# A helical minibinder against a gamma-glutamylcyclotransferase family protein

The target is a gamma-glutamylcyclotransferase family protein from *Limnohabitans* sp. Rim8.

Target sequence: MNYYIFIYGTLLPGLGLHPHMLGGLWVADARCHAHLYDLGEYPGMTRSMPGDPSCVTGEVYTVDESHLHRLDELEGLVPGNDEASLYLRQRITLVNPGNLLSFEVWGYFYNGSLTGCPRIHSGDYKEYLSCKFSGLRE

Starting binder: QEFASPEEFAKKQLERYREGLEFKRERLGVKDKKKIKEILEELKKVMKEFFKKLPEDEKVRISFSFQAAAAFTKFLNKFFYDLYR

Backbone model:
Amino acid sequence: MNYYIFIYGTLLPGLGLHPHMLGGLWVADARCHAHLYDLGEYPGMTRSMPGDPSCVTGEVYTVDESHLHRLDELEGLVPGNDEASLYLRQRITLVNPGNLLSFEVWGYFYNGSLTGCPRIHSGDYKEYLSCKFSGLRE
Amino acid sequence: QEFASPEEFAKKQLERYREGLEFKRERLGVKDKKKIKEILEELKKVMKEFFKKLPEDEKVRISFSFQAAAAFTKFLNKFFYDLYR
Repeated sequence: MNYYIFIYGTLLPGLGLHPHMLGGLWVADARCHAHLYDLGEYPGMTRSMPGDPSCVTGEVYTVDESHLHRLDELEGLVPGNDEASLYLRQRITLVNPGNLLSFEVWGYFYNGSLTGCPRIHSGDYKEYLSCKFSGLRE
Repeated sequence: QEFASPEEFAKKQLERYREGLEFKRERLGVKDKKKIKEILEELKKVMKEFFKKLPEDEKVRISFSFQAAAAFTKFLNKFFYDLYR
């Protein structure tokens, strides 16, 4: 059984955890209705209110069930214990879903404190990283 | 959104495999550059054979068909097993 999964952070091509997506099949570039935050070493998206224009930029992959369980473990999801989970895997709402409209697409929502975490207003983590490091304090 | 052409889809897949394998090359050292190139060429050959066996409409829909995607991802796991597990 396969699942469609939206990735938006360090799993993206060219970033440090991308090798964990090898064995999955890229489906489409996509955007998700959500807010995005800088959590330090990795980003996290959170749900937004209906009508909020904010989007998170990412990619949709299809992965098999065993691969999905490895991603869950990597994302700190504790089965049966939402409170202990670092991220929760939940259905997402795609911006302009096109051919994906008929499919359930899953994504990892950050489940911890956002205190002191900068908002990534563009929703584009790769662009954010390029700006963050090019703007290092002098 | 419309389905990607088979050629566009294949190009996107190979680009992502190359980027993932190039990241692992940094951990594997210089000796494994030829091995990565050989893996990518084998994947290219297998993808061409896979596309030849699909009905024309499934070739366009491979990314959205549960059955076609499941068959292809099962095959891909064979090549990437040691990188995950």

The starting design, 85 residues long, lays helix 1 along target residues Gly16 to Trp26. Helix 3 meets target Tyr4, Val27 and Phe103, helix 4 reaches target Asn2, Leu22 to Leu25 and Asp64, and the N-terminal loop touches target Asn99. Every structure and outcome here comes from computation, not from laboratory measurement.

Each variant is built on the best design so far and compared with it. Mutations always refer to the binder.

## The N-terminal loop and helix 1

With F3Y+Y17I, predicted affinity falls. Binder Phe3 originally rests on target Asn99, and Tyr17 on target Leu22. One gains a hydroxyl and the other loses its ring, but the variant cannot be placed reliably, so the cause is uncertain.

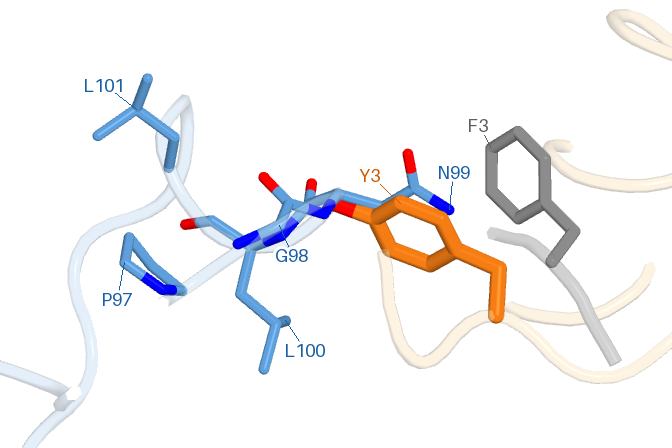
F3Y overlaid on the earlier pose near target Asn99 and Leu100, with the old side chain gray, the new one orange and target residues blue. Throughout, dashed lines are the polar contacts of just the one model drawn; some don't hold up in repeat predictions, and the text doesn't count them.

R16H+F23T is predicted to boost binding greatly. Binder Arg16 formed salt bridges with target Asp29 and Glu59 and lay against target Trp26. Histidine instead nestles against target His18, Met21 and Tyr61, adding hydrogen bonds to His18 and the backbones of Met21 and Gly24. Its compact ring, able to donate and accept hydrogen bonds, seems well suited to this pocket.

Binder Thr23 keeps phenylalanine's contacts with target Gly16 and Pro19 using less bulk, and binder Arg27 now reaches that glycine too. The mutations' separate contributions are unknown, and both are carried forward.

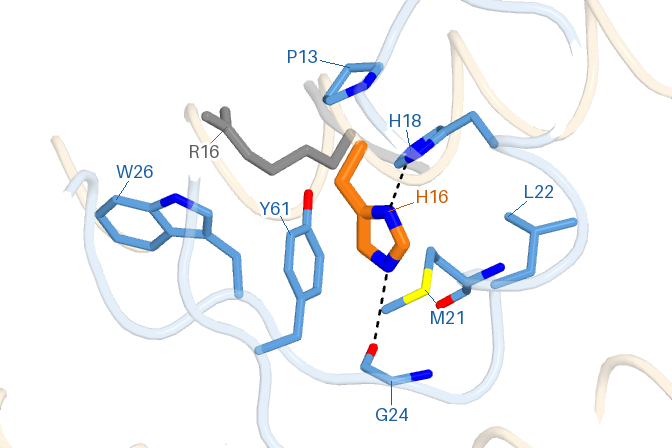
R16H among target His18, Met21, Gly24 and Tyr61.

## Helices 3 and 4 and the N-terminus

A69L+A70Q underperforms in silico. Where the alanines only grazed the surface, binder Leu69 presses on target Leu25 and Thr62, and Gln70 on target Asn2. However, binder Phe9 loses target Leu25 and binder Leu76 loses target Gly23, suggesting that added bulk displaces existing packing.

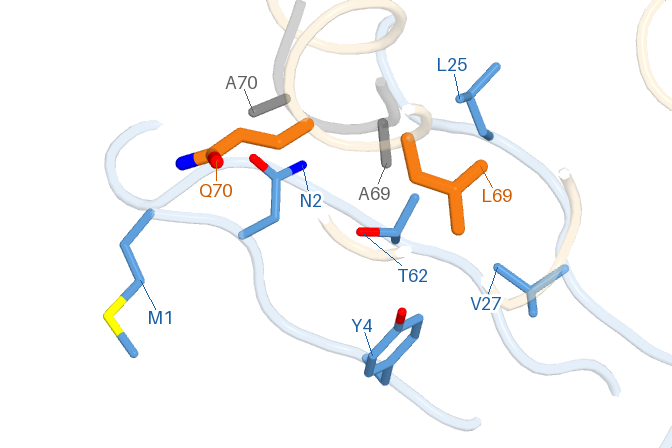
A69L and A70Q near target Asn2, Leu25 and Thr62.

For F64L+T73A, predicted affinity falls sharply. Binder Phe64 covered target Val27, Asn99 and Leu100, while Thr73 hydrogen-bonded to target Asn2. Losing an aromatic face and a hydroxyl could remove two anchors, though no trustworthy pose emerges to confirm this.

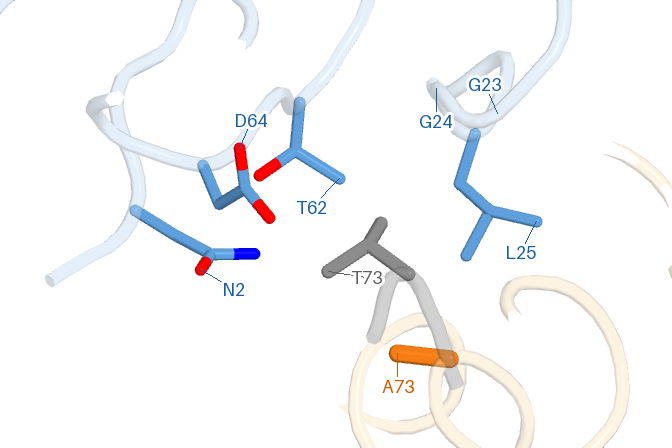
T73A beside target Asn2, Gly24 and Thr62.

Q1N+N77A is predicted to diminish binding substantially. The shorter binder Asn1 retains hydrogen bonds to the backbones of target Val95 and Asn96, but loses glutamine's packing on Ala30, Pro97 and Leu100. Binder Ala77 cannot replace asparagine's hydrogen bonds to target Asp64 and Arg70.

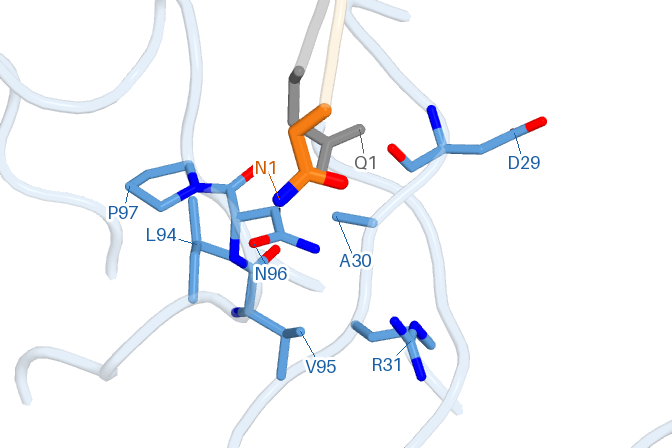
Q1N near target Ala30, Val95, Asn96 and Pro97.

## Helix 1 and the ends of helix 4

L21V+T23E underperforms badly in silico and has no dependable pose. Binder Leu21 only brushed target Leu22, whereas Thr23 sat against target Gly16 and Pro19. Glutamate may be unwelcome there, since neither offers a positive charge, but the valine could also contribute.

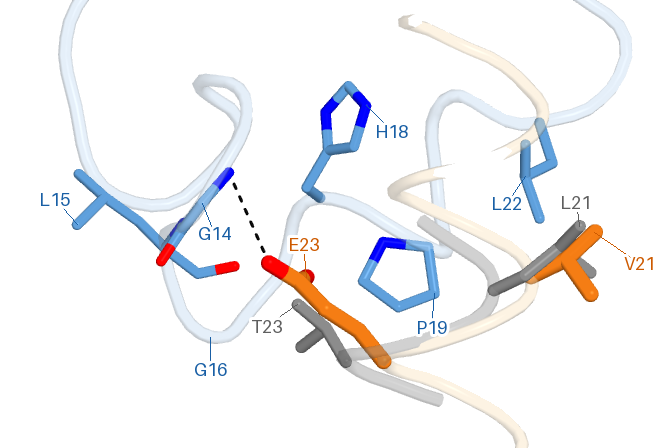
T23E and L21V near target Gly16, Pro19 and Leu22.

Predicted affinity also drops steeply with L21E+F66L. The variant puts a charge near hydrophobic target Leu22 and removes the ring that lay on target Met1 and Asn2. Either could matter, but its placement is too uncertain to say.

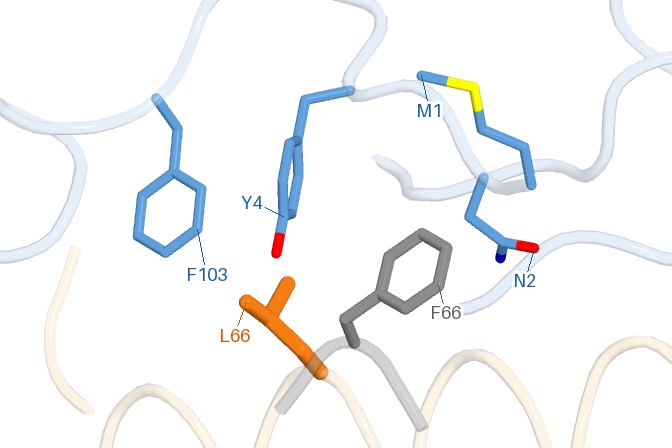
F66L overlaid on the earlier pose, near target Met1, Asn2 and Tyr4.

E19R+Y84R is predicted to diminish binding. Binder residue 19 touches target Pro13 with either charge, and residue 84 has no lasting contact before or after. Elsewhere, binder Thr73 and Asn77 lose their hydrogen bonds to target Asn2 and Asp64, an indirect effect that the mutated sites do not explain.

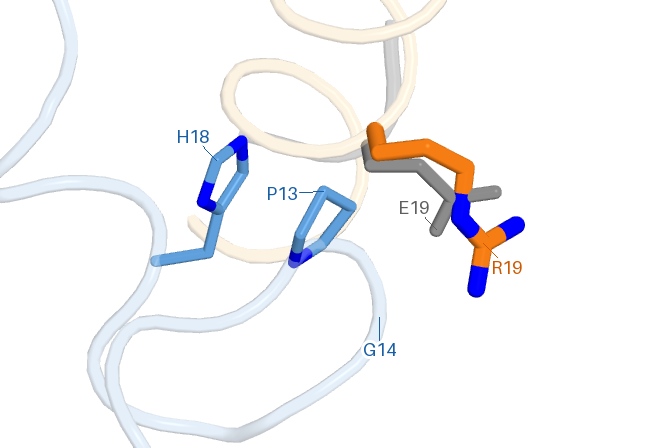
E19R beside target Pro13, Gly14 and His18.

With F3L+F80Y, predicted affinity falls. Both phenylalanines had good contacts, but binder Leu3 only skims target Asn99, and Tyr80 only skims target Leu22. The added hydroxyl may suit that greasy neighbor poorly. The hydrogen bonds from binder Thr73 and Asn77 vanish again.

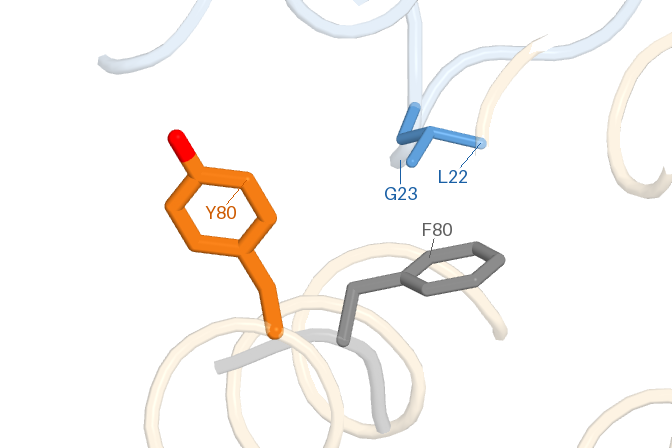
F80Y beside target Leu22 and Gly23.

T23V+F66W underperforms by a wide margin in silico. Binder Val23 keeps threonine's contacts and adds target Gly14, while Trp66 keeps target Asn2 but loses Met1. The missing hydroxyl or the larger ring might be responsible, yet these small contact changes hardly explain so large a drop.

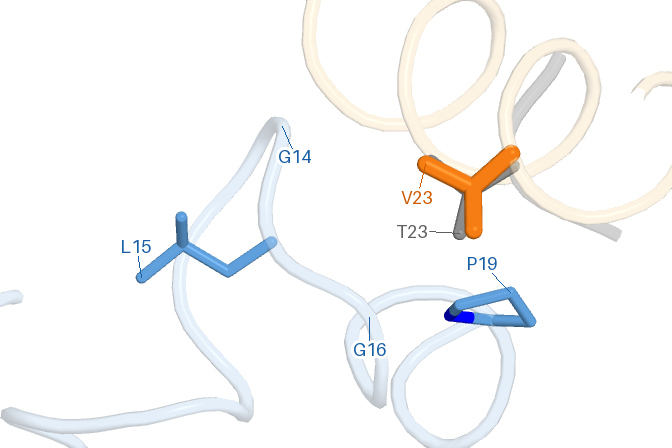
T23V against target Gly14, Gly16 and Pro19.

## Around target Gly23 to Trp26

With E2N+Q13N, predicted affinity rises. Binder residue 2 loses its negative charge and still just grazes target Asn99. Binder Asn13, like glutamine, lies against target Leu25 and Trp26 and hydrogen-bonds to the Trp26 backbone. A shorter amide might make that bond with less flexibility to give up, but the unchanged contacts do not reveal the cause. Both mutations join the best design so far.

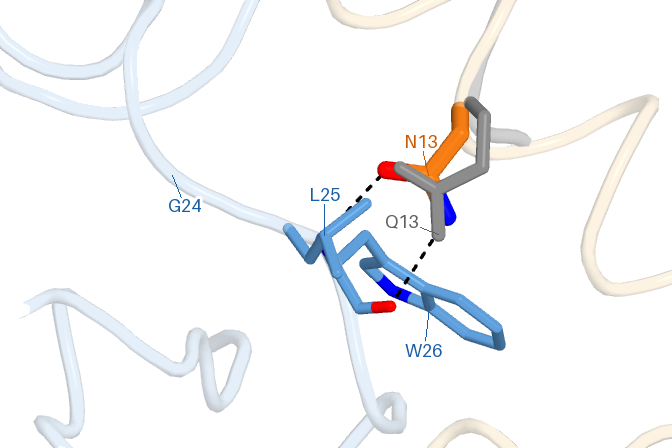
Q13N beside target Gly24, Leu25 and Trp26.

A69L+N77A is predicted to diminish binding markedly. Binder Leu69 makes only glancing contact, as alanine did, while Ala77 gives up the hydrogen bond to target Asp64 and close packing on Gly23. Binder Ser63 also loses its backbone hydrogen bond to target Tyr4, suggesting a wider shift.

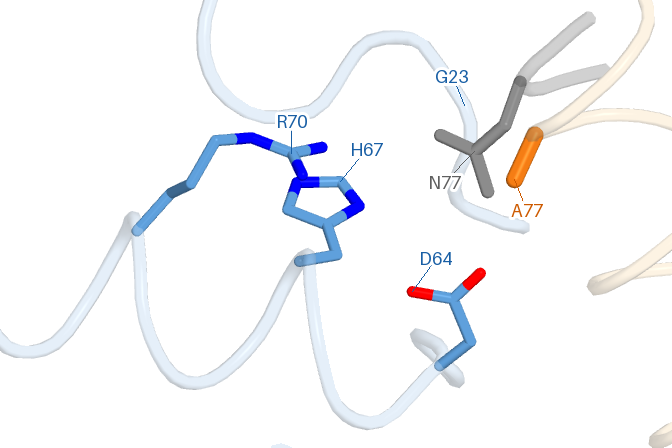
N77A near target Gly23, Asp64 and Arg70.

L76M+D82E underperforms heavily in silico. Branched binder Leu76 fitted against target Gly23 and Leu25, whereas flexible methionine finds no stable partner. Binder residue 82 has no steady contact in either form, so the lost leucine packing is the likelier, though unproven, cause.

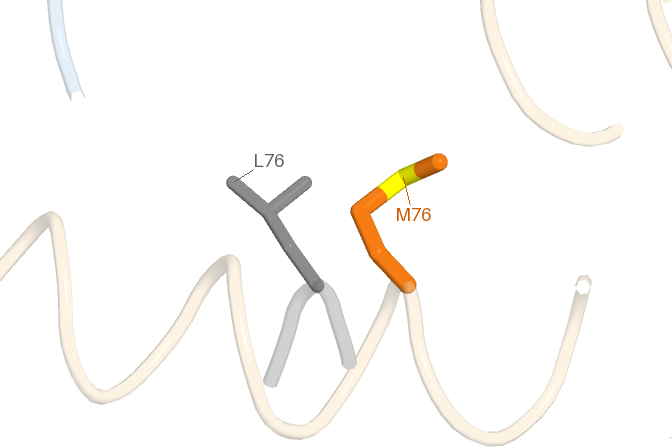
L76M, with the old binder overlaid on the new pose and no target residue near enough to draw.

Predicted affinity falls far with T73S+F80M. Binder Ser73 hydrogen-bonds to the backbone of target Gly23 instead of to Asn2, and loses threonine's packing on Leu25 and Thr62. Binder Met80 lets go of target Leu22. Similar polarity or hydrophobicity apparently cannot stand in for shape.

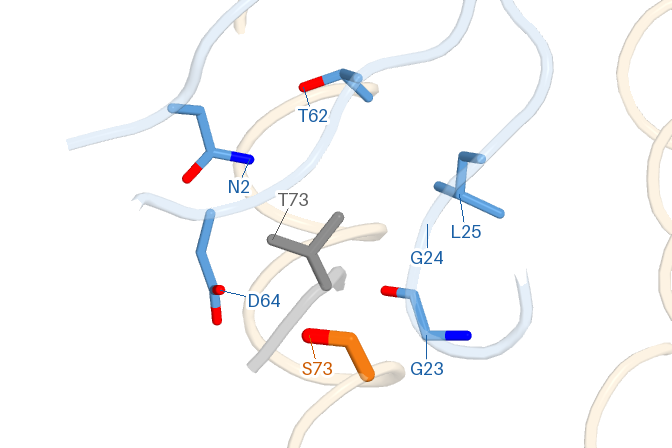
T73S among target Asn2, Gly23, Leu25 and Thr62.

## Near target Pro13, Asp64 and Asn99

F9I+E19R is predicted to diminish binding severely. Binder Ile9 keeps target Leu25 but loses Trp26, plausibly because it lacks the ring's reach. Binder Arg19 still touches target Pro13. Meanwhile, binder His16 loses its packing on target His18 and hydrogen bonds to His18 and Met21.

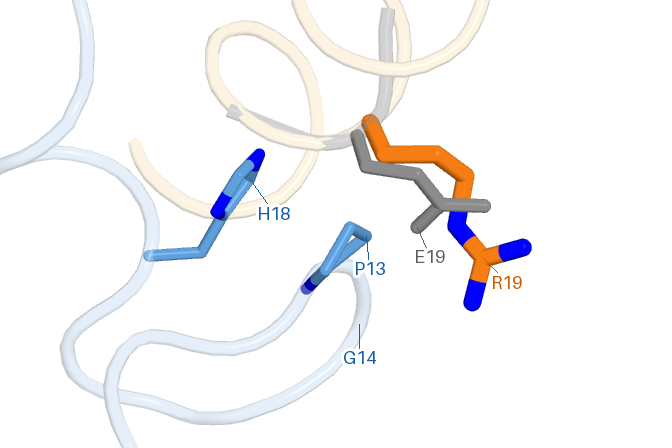
E19R near target Pro13 and His18.

E19A+T73A underperforms in silico. Even alanine at binder position 19 keeps contact with target Pro13. Binder Ala73, however, lacks both the hydroxyl that bonded to target Asn2 and the methyl branch suited to Leu25 and Thr62, making it the likelier culprit.

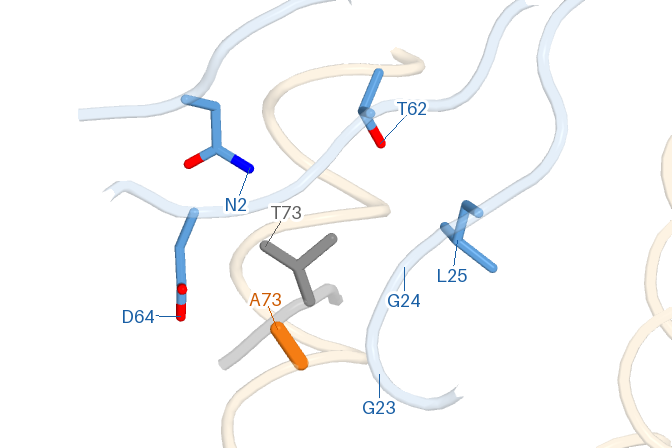
T73A near target Asn2, Leu25, Thr62 and Asp64.

Applied to the current best design, Q1N+N77A again makes predicted affinity fall sharply. Binder Asn1 loses glutamine's hydrogen bonds to the backbones of target Asp29, Asn96 and Asn99, and Ala77 loses the bond to target Asp64. Binder Phe64 also slips off target Val27 and Leu100.

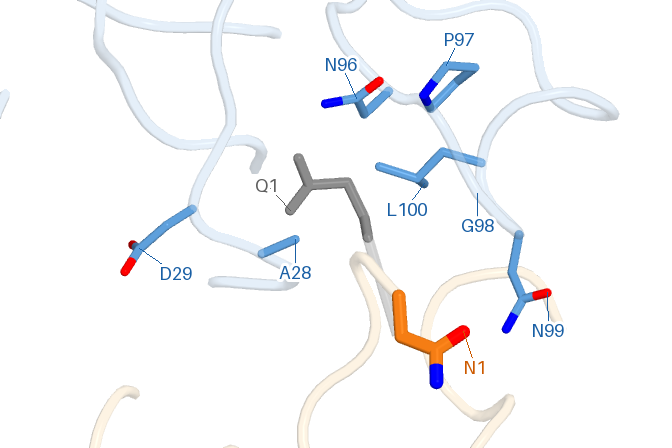
Q1N near target Asp29, Asn96, Asn99 and Leu100.

## What this target wants

The best design overall carries E2N+Q13N+R16H+F23T. It far outperforms the starting design in silico, and its interface is modelled with confidence.

Final binder: QNFASPEEFAKKNLEHYREGLETKRERLGVKDKKKIKEILEELKKVMKEFFKKLPEDEKVRISFSFQAAAAFTKFLNKFFYDLYR

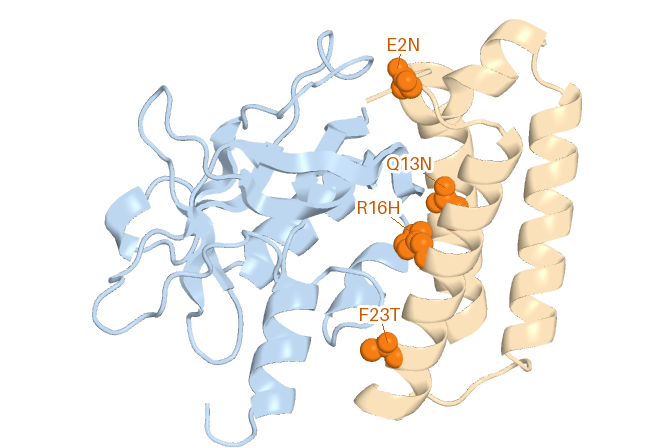
The final complex, with the target pale blue, the binder pale orange and side chains that differ from the start as orange spheres.

Because mutations came in pairs, preferences at single positions remain inferences. On binder helix 1, the predictions favor histidine at 16, hydrogen-bonding among target His18, Met21 and Gly24. They also favor small, polar threonine at 23 against target Gly16 and Pro19, and a short amide at 13 for the target Trp26 backbone.

The favored hydrophobic contacts are binder Phe9 on target Leu25 and Trp26, Phe64 on target Val27, Leu100 and Phe103, Leu76 on target Gly23 and Leu25, and Phe80 on target Leu22. Binder Phe3 and Phe66 cover the edges. Polar support comes from binder Thr73 to target Asn2, Asn77 to target Asp64, and Gln1 to the target backbone around Asn96 and Asn99, with neutral asparagine at binder position 2.

The predictions discourage trimming these polar anchors, replacing the fitted hydrophobic side chains, enlarging binder Ala69, and putting glutamate at binder position 21 or 23 or arginine at 19. Extra contacts alone are a poor guide: binder Tyr17 gains some around target Leu22 to Gly24 in many variants whose predicted affinity falls.